# Side-chain requirements for a nanobody against an SCP-2 family protein

The target is an SCP-2 sterol transfer family protein from Pseudomonadota, or possibly one domain of it. The site is largely helical, with contributions from strands and loops, and mixes nonpolar side chains with charged residues and accessible backbone groups.

Target sequence: MSEFIQKIVTGINGKIDGVDMSKSIALNIKDEGFIIIDDQGARAEEAEADCTISCSAKTFKGLVDGSVNPMTAVMMGKIKIGGDKMVAMNLGKIFG

Starting nanobody sequence: QVQLVESGGGMVQPGGSLRLSCAASGFTFSLSNFHWVRRAPGKGPEWVSGIDLIAGFTSYADSVEGRFTISRDNAKNTLYLQMNSLKPEDTALYYCAKVSFNNLFTRTIYWGQGTQVTVSS

All structures and changes in binding described here come from computation, with none measured experimentally. Residues are numbered sequentially along each chain, without an antibody numbering scheme. Every substitution is in the binder, and each step is compared with the baseline, the best design up to that point.

## CDR3 and neighbouring CDR1

Step 1 makes S100->I in CDR3, where the serine only grazes target G96. Our model suggests that this greatly hinders recognition of the target. No reliable complex emerges, and so slight an original contact does not explain the loss. A branched, nonpolar side chain may disturb the shape of the loop.

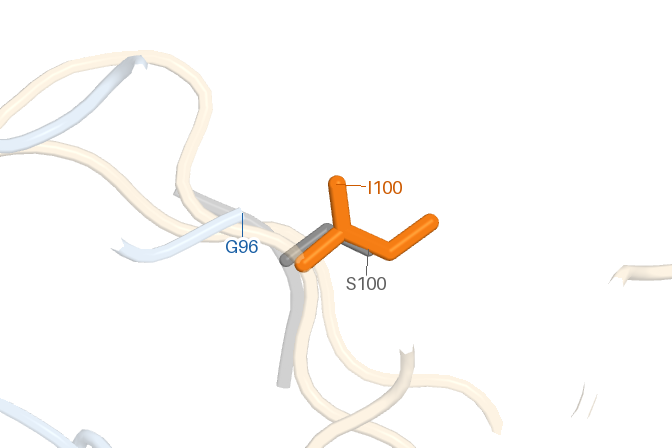
S100->I beside target G96, with the old side chain in gray, the new one in orange and the target in blue. Only one of the repeated predictions is pictured each time, with dashes for its possible hydrogen bonds; some don't hold up in repeat predictions, and the text doesn't count them.

Step 2, F101->V, replaces a ring that lies against target V64, D65, G66, G92, F95 and G96, at a position that also forms a backbone hydrogen bond with G96. With this substitution, the binder likely ranks below the baseline. Its placement is uncertain, but valine is plausibly too short to span the same surface.

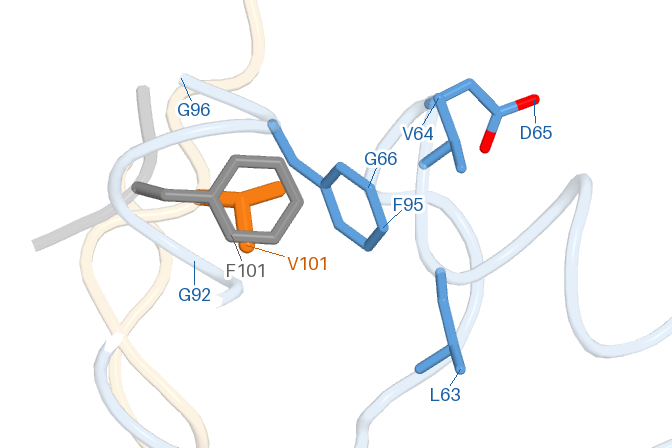
F101->V among target V64, G66, G92, F95 and G96.

In step 3, two changes are made to the binder: H35->Y and L104->W. H35, in CDR1, hydrogen-bonds to the backbone of target D65 and touches S67, while L104 meets target L63, A88 and F95. The predicted outcome for binding is a steep decline, with no dependable binding geometry. Either larger ring could cause crowding, and the starting design remains the baseline.

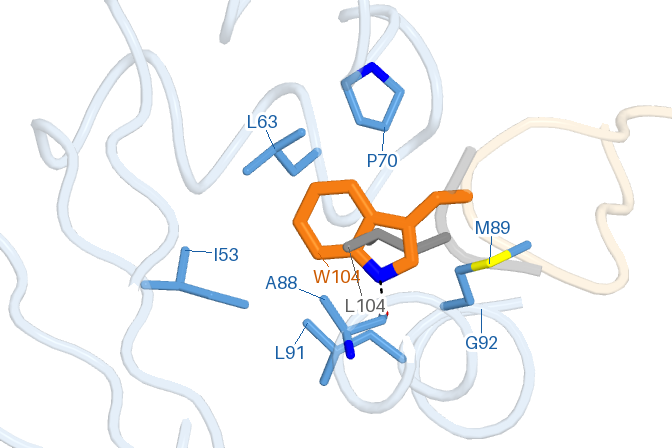
L104->W near target L63, P70, A88, M89 and L91.

## CDR2 and CDR1 near target K15, D65 and F95

Step 4 makes L53->N in CDR2, where leucine rests against target K15, F95 and G96. If this substitution is made, binding is likely to be much better. N53 hydrogen-bonds to target K15 through both side chain and backbone, and also to the backbone of target F95. Elsewhere, binder L104 gains packing and a backbone hydrogen bond with target M89. An amide probably suits the lysine and exposed backbone better than a hydrocarbon does. This variant becomes the baseline.

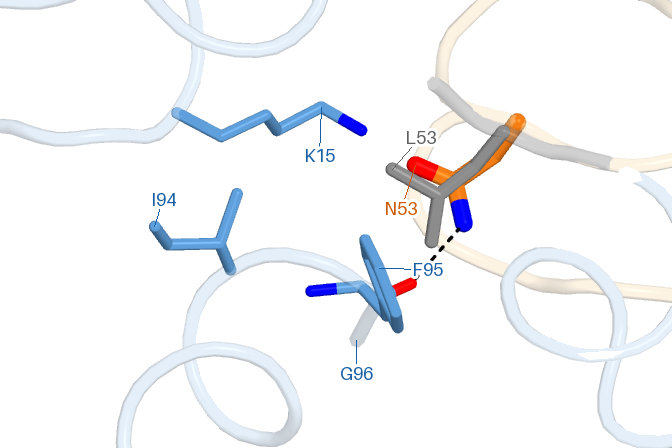
L53->N with target K15, I94, F95 and G96.

Step 5 combines N33->Q and I51->K. N33 touches target D65 and hydrogen-bonds to the backbone of F95, whereas I51 scarcely reaches target D65. Under this pair, modelled binding is far worse, and the binder has no well-defined position. The longer amide may misalign the hydrogen bond, or lysine may disrupt a position that usually faces the nanobody core.

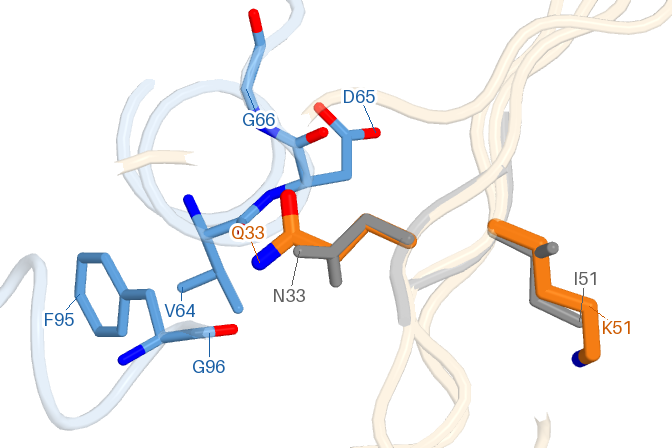
N33->Q and I51->K, overlaid on the earlier design's pose, near target V64, D65 and F95.

## CDR3 from target G66 to M89

Step 6 pairs F101->L with N103->R. F101 covers the surface around target V64, G66 and F95, and N103 touches target M89. Our model suggests that the pair strongly hinders recognition. L101 retains only target G66, R103 finds no lasting partner, and the hydrogen bonds from binder N33 to target F95 and binder L104 to target M89 disappear. Reduced packing probably contributes, although the two effects are not separated here.

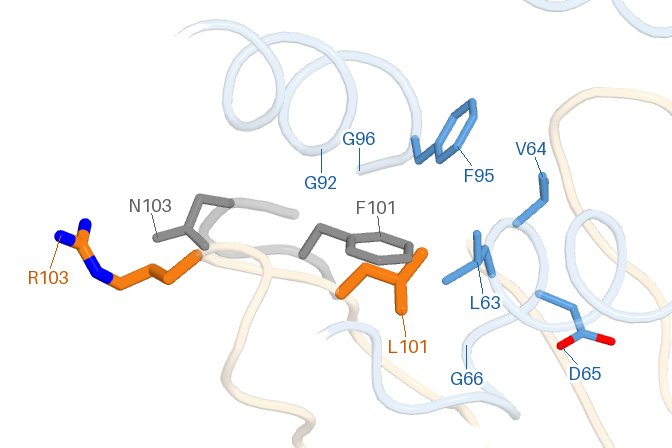
F101->L and N103->R with target V64, G66, F95 and G96.

Step 7 introduces L104->F and F105->Y. L104 contacts target A88, M89 and F95, and F105 contacts target P70, M71, I81 and M89. With both substitutions, the binder likely ranks above the baseline. F104 keeps the leucine's partners and also reaches target I53, L63, P70 and L91. Y105 adds packing against target K85 and A88 and a hydrogen bond to the K85 backbone, although binder N53 loses its backbone bond to target K15. Fuller occupation of a nonpolar pocket, the new hydrogen bond or both could explain the gain. The pair is carried forward.

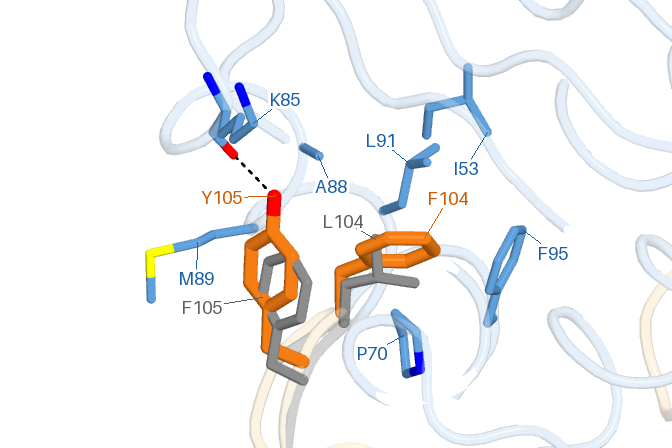
L104->F and F105->Y among target I53, P70, K85, M89 and L91.

In step 8, the changes are Y105->F and R107->L. Y105 hydrogen-bonds to the target backbone at K85, and R107 does so at G66 and V68. The computed outcome is a large decline in binding. F105 preserves most of the packing and L107 still touches target G66, but those hydrogen bonds are gone. Nonpolar contact alone appears insufficient at one or both positions.

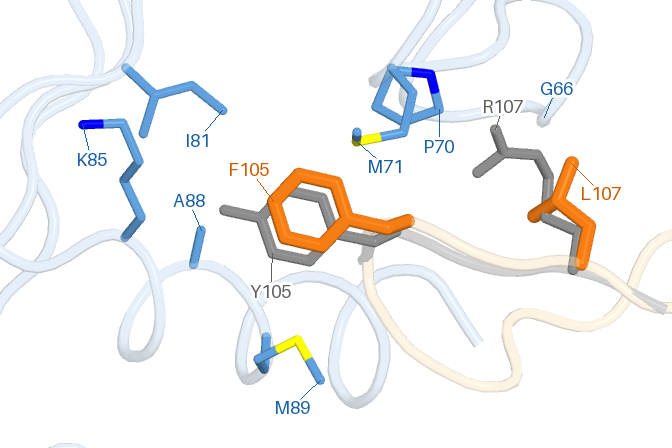
Y105->F and R107->L with target G66, P70, M71, I81 and K85.

## Around target D65 and G96

Step 9 makes H35->N and S100->N. H35 bonds to the backbone of target D65 and lies against D65 and S67, while S100 makes marginal contact with target G96. If both substitutions are made, binding is likely to be better. N35 keeps the hydrogen bond without the packing, and N100 remains peripheral. Some other contacts lapse, including that of binder Y105 with target P70, so the contacts offer no clear reason for the gain. Both asparagines enter the baseline.

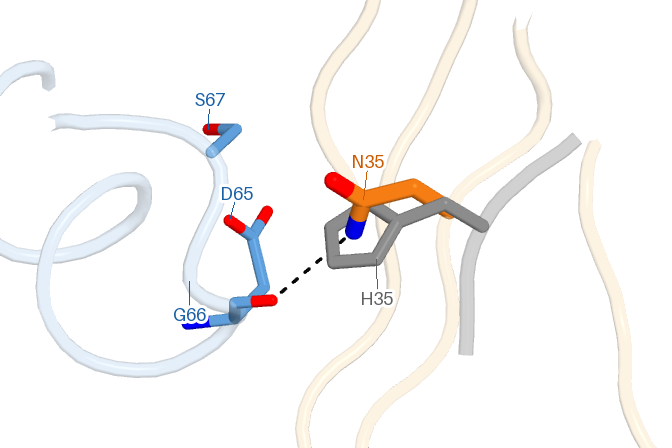
H35->N beside target D65, G66 and S67.

## The pocket lined by target L63, L91 and F95

Step 10, F104->Y, adds a hydroxyl to the ring seated among target I53, L63, L91 and their neighbours. Under this substitution, predicted binding is much worse. Y104 gains target I81 but loses I53, L63 and the backbone hydrogen bond with M89. The nonpolar pocket probably accommodates a hydroxyl poorly, displacing the ring.

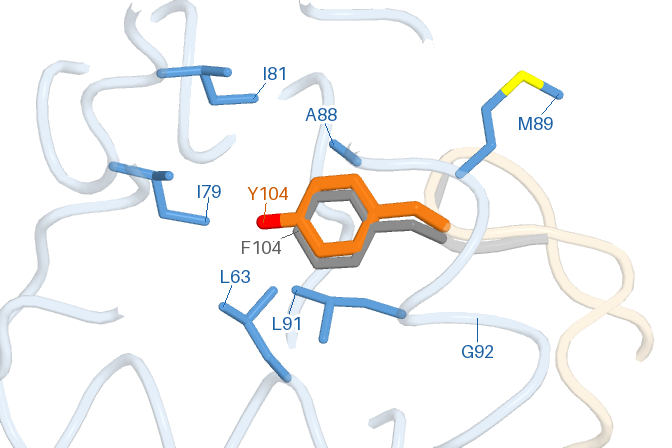
F104->Y among target L63, I81, A88, M89 and L91.

Step 11 combines N33->I with F104->W, replacing the amide bonded to the backbone of target F95 and the same pocket-filling ring. Our model suggests that this severely hinders recognition, and it yields no credible docked arrangement. Isoleucine cannot form a side-chain hydrogen bond and tryptophan may be too large, so either could be responsible.

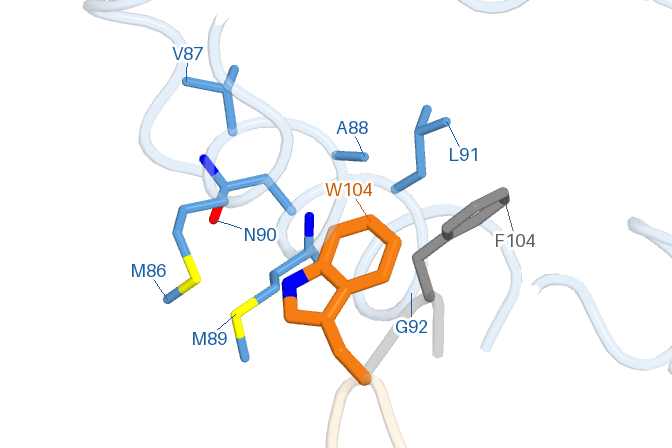
F104->W, overlaid on the earlier design's pose, near target A88, M89, L91 and G92.

## CDR2 and CDR3 around target V64 and the first helix

Step 12 makes D52->L and R107->T. D52 sits against target V64 and D65, and R107 hydrogen-bonds to the backbone of target G66. With these substitutions, the binder likely ranks far below the baseline. The complex cannot be modelled with confidence. Threonine probably lacks the reach of arginine, and leucine removes a polar group that may help organise CDR2.

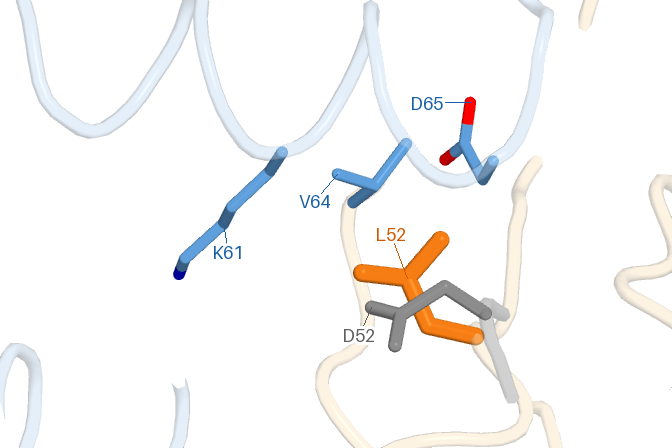
D52->L, overlaid on the earlier design's pose, beside target K61, V64 and D65.

In step 13, a single change is made: I54->Y, at a residue nestled among target G11, K15, I94 and F95. The expected outcome for binding is a sharp decline. No trustworthy placement is found, possibly because the space between these target helices fits isoleucine but not a long aromatic side chain.

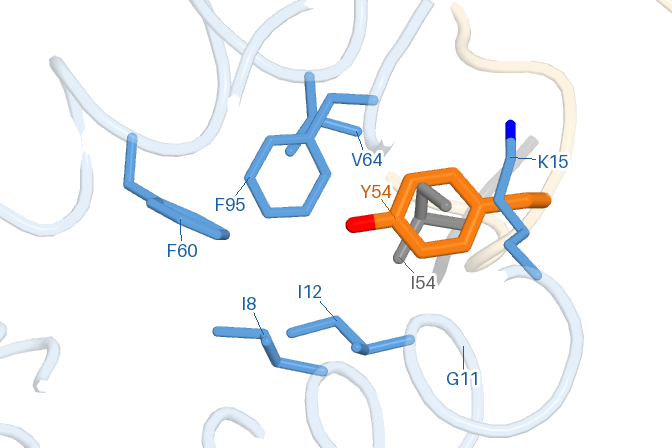
I54->Y among target I8, G11, I12, K15 and F95.

Step 14 applies F101->L alone, where the ring now contacts target V64, G66, G92, F95 and G96. If this substitution is made, binding is likely to be poorer. L101 keeps the backbone bond with target G96 but no longer reaches G66 or G92. Binder F104 also loses its hold on target M89, suggesting that the ring at position 101 both covers the surface and helps position the rest of CDR3.

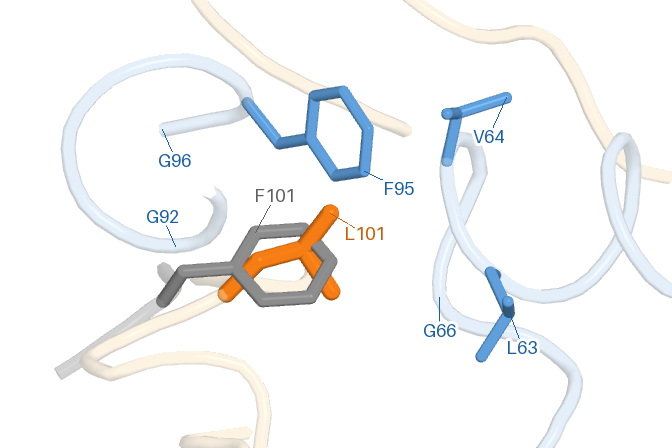
F101->L with target V64, G66, G92, F95 and G96.

Step 15 pairs D52->M with V99->T. D52 adjoins target V64 and D65, and V99 touches target G66. Under this pair, computed binding is far worse. Both new residues keep those contacts, and M52 adds target K61. However, binder I54 trades target I94 and F95 for I12 and V64, so a shift of CDR2 may underlie the loss.

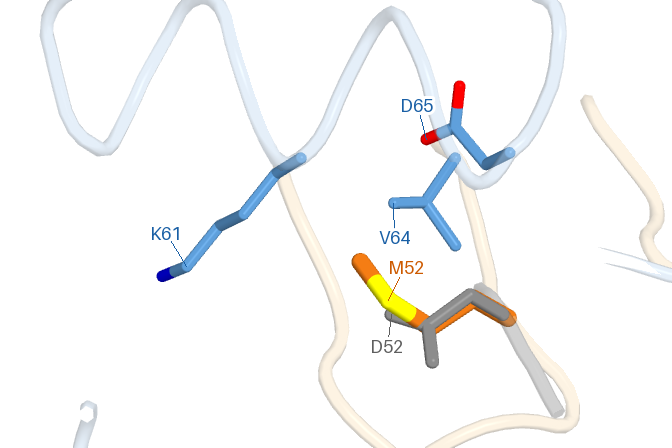
D52->M beside target K61, V64 and D65.

Step 16 introduces G50->M and F57->Y. G50 lies just within reach of target D65, while F57 rests on target F4, K7, I8 and K61. Our model suggests that the combination greatly hinders recognition, leaving the binding geometry unresolved. Methionine may not fit where glycine sits, or the added hydroxyl may be unfavorable against the target's first helix.

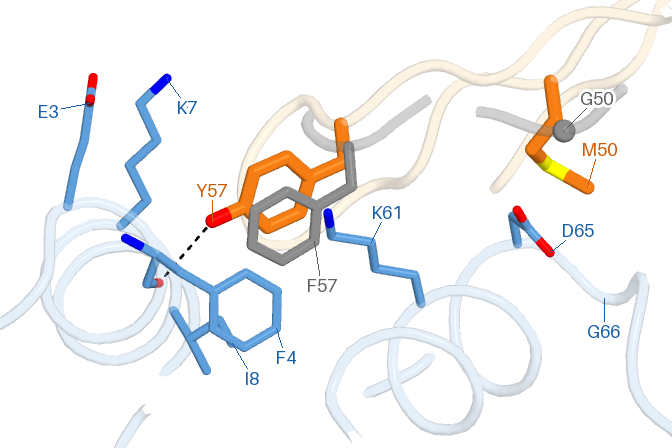
G50->M and F57->Y with target F4, K7, I8, K61 and D65.

Step 17 combines G50->A, at the same glycine near target D65, with F101->V, at the ring spanning target V64, G66, G92, F95 and G96. With this pair, the binder likely ranks below the baseline. A50 makes fuller contact with target D65, but V101 packs only against target F95 while keeping its backbone bond to G96. Binder F104 again loses target M89. The resemblance to steps 2 and 14 points to the missing ring, and the effect of alanine itself is unknown.

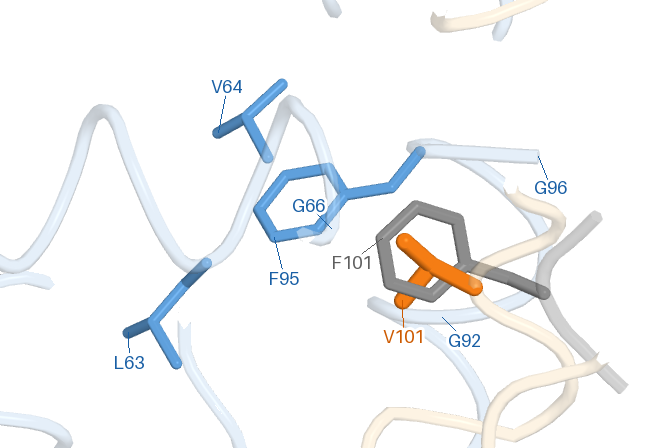
F101->V with target L63, V64, G66, F95 and G96.

## The interface as a whole

The best design is the step 9 variant, which carries H35->N, L53->N, S100->N, L104->F and F105->Y. It is predicted to bind far better than the starting design, and its interface is modelled with confidence.

Final nanobody sequence: QVQLVESGGGMVQPGGSLRLSCAASGFTFSLSNFNWVRRAPGKGPEWVSGIDNIAGFTSYADSVEGRFTISRDNAKNTLYLQMNSLKPEDTALYYCAKVNFNNFYTRTIYWGQGTQVTVSS

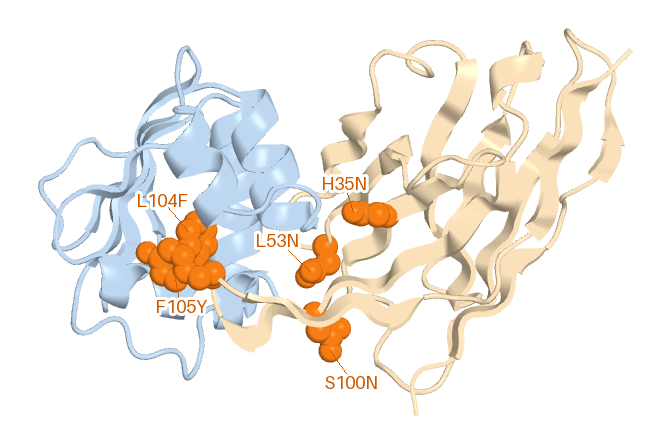
The final complex, with the target in pale blue, the binder in pale orange and the side chains that differ from the start as orange spheres.

The predictions favor an aromatic CDR3. Binder F101 spans the surface between target G66 and F95, F104 fills the nonpolar pocket by target L63 and L91, and Y105 combines packing with a hydrogen bond to the backbone of target K85. In CDR2, the favored design keeps a compact aliphatic I54 and an aromatic F57 against the target's first helix.

Around this packing, the predictions favor polar side chains that reach the target backbone: binder N33 and N53 to target F95, N35 to target D65, and the long R107 to target G66. N53, which also bonds to target K15, has the clearest support because it is introduced alone. The preferences at binder positions 33, 35, 57, 105 and 107, like that for D52, rest on paired substitutions.

The changes to avoid, according to the predictions, are valine or leucine at binder position 101, tyrosine at 54 or 104, and isoleucine at 100. Tryptophan at 104, nonpolar replacements for D52 and shorter replacements for R107 also accompany large predicted losses, although only in combination with other substitutions.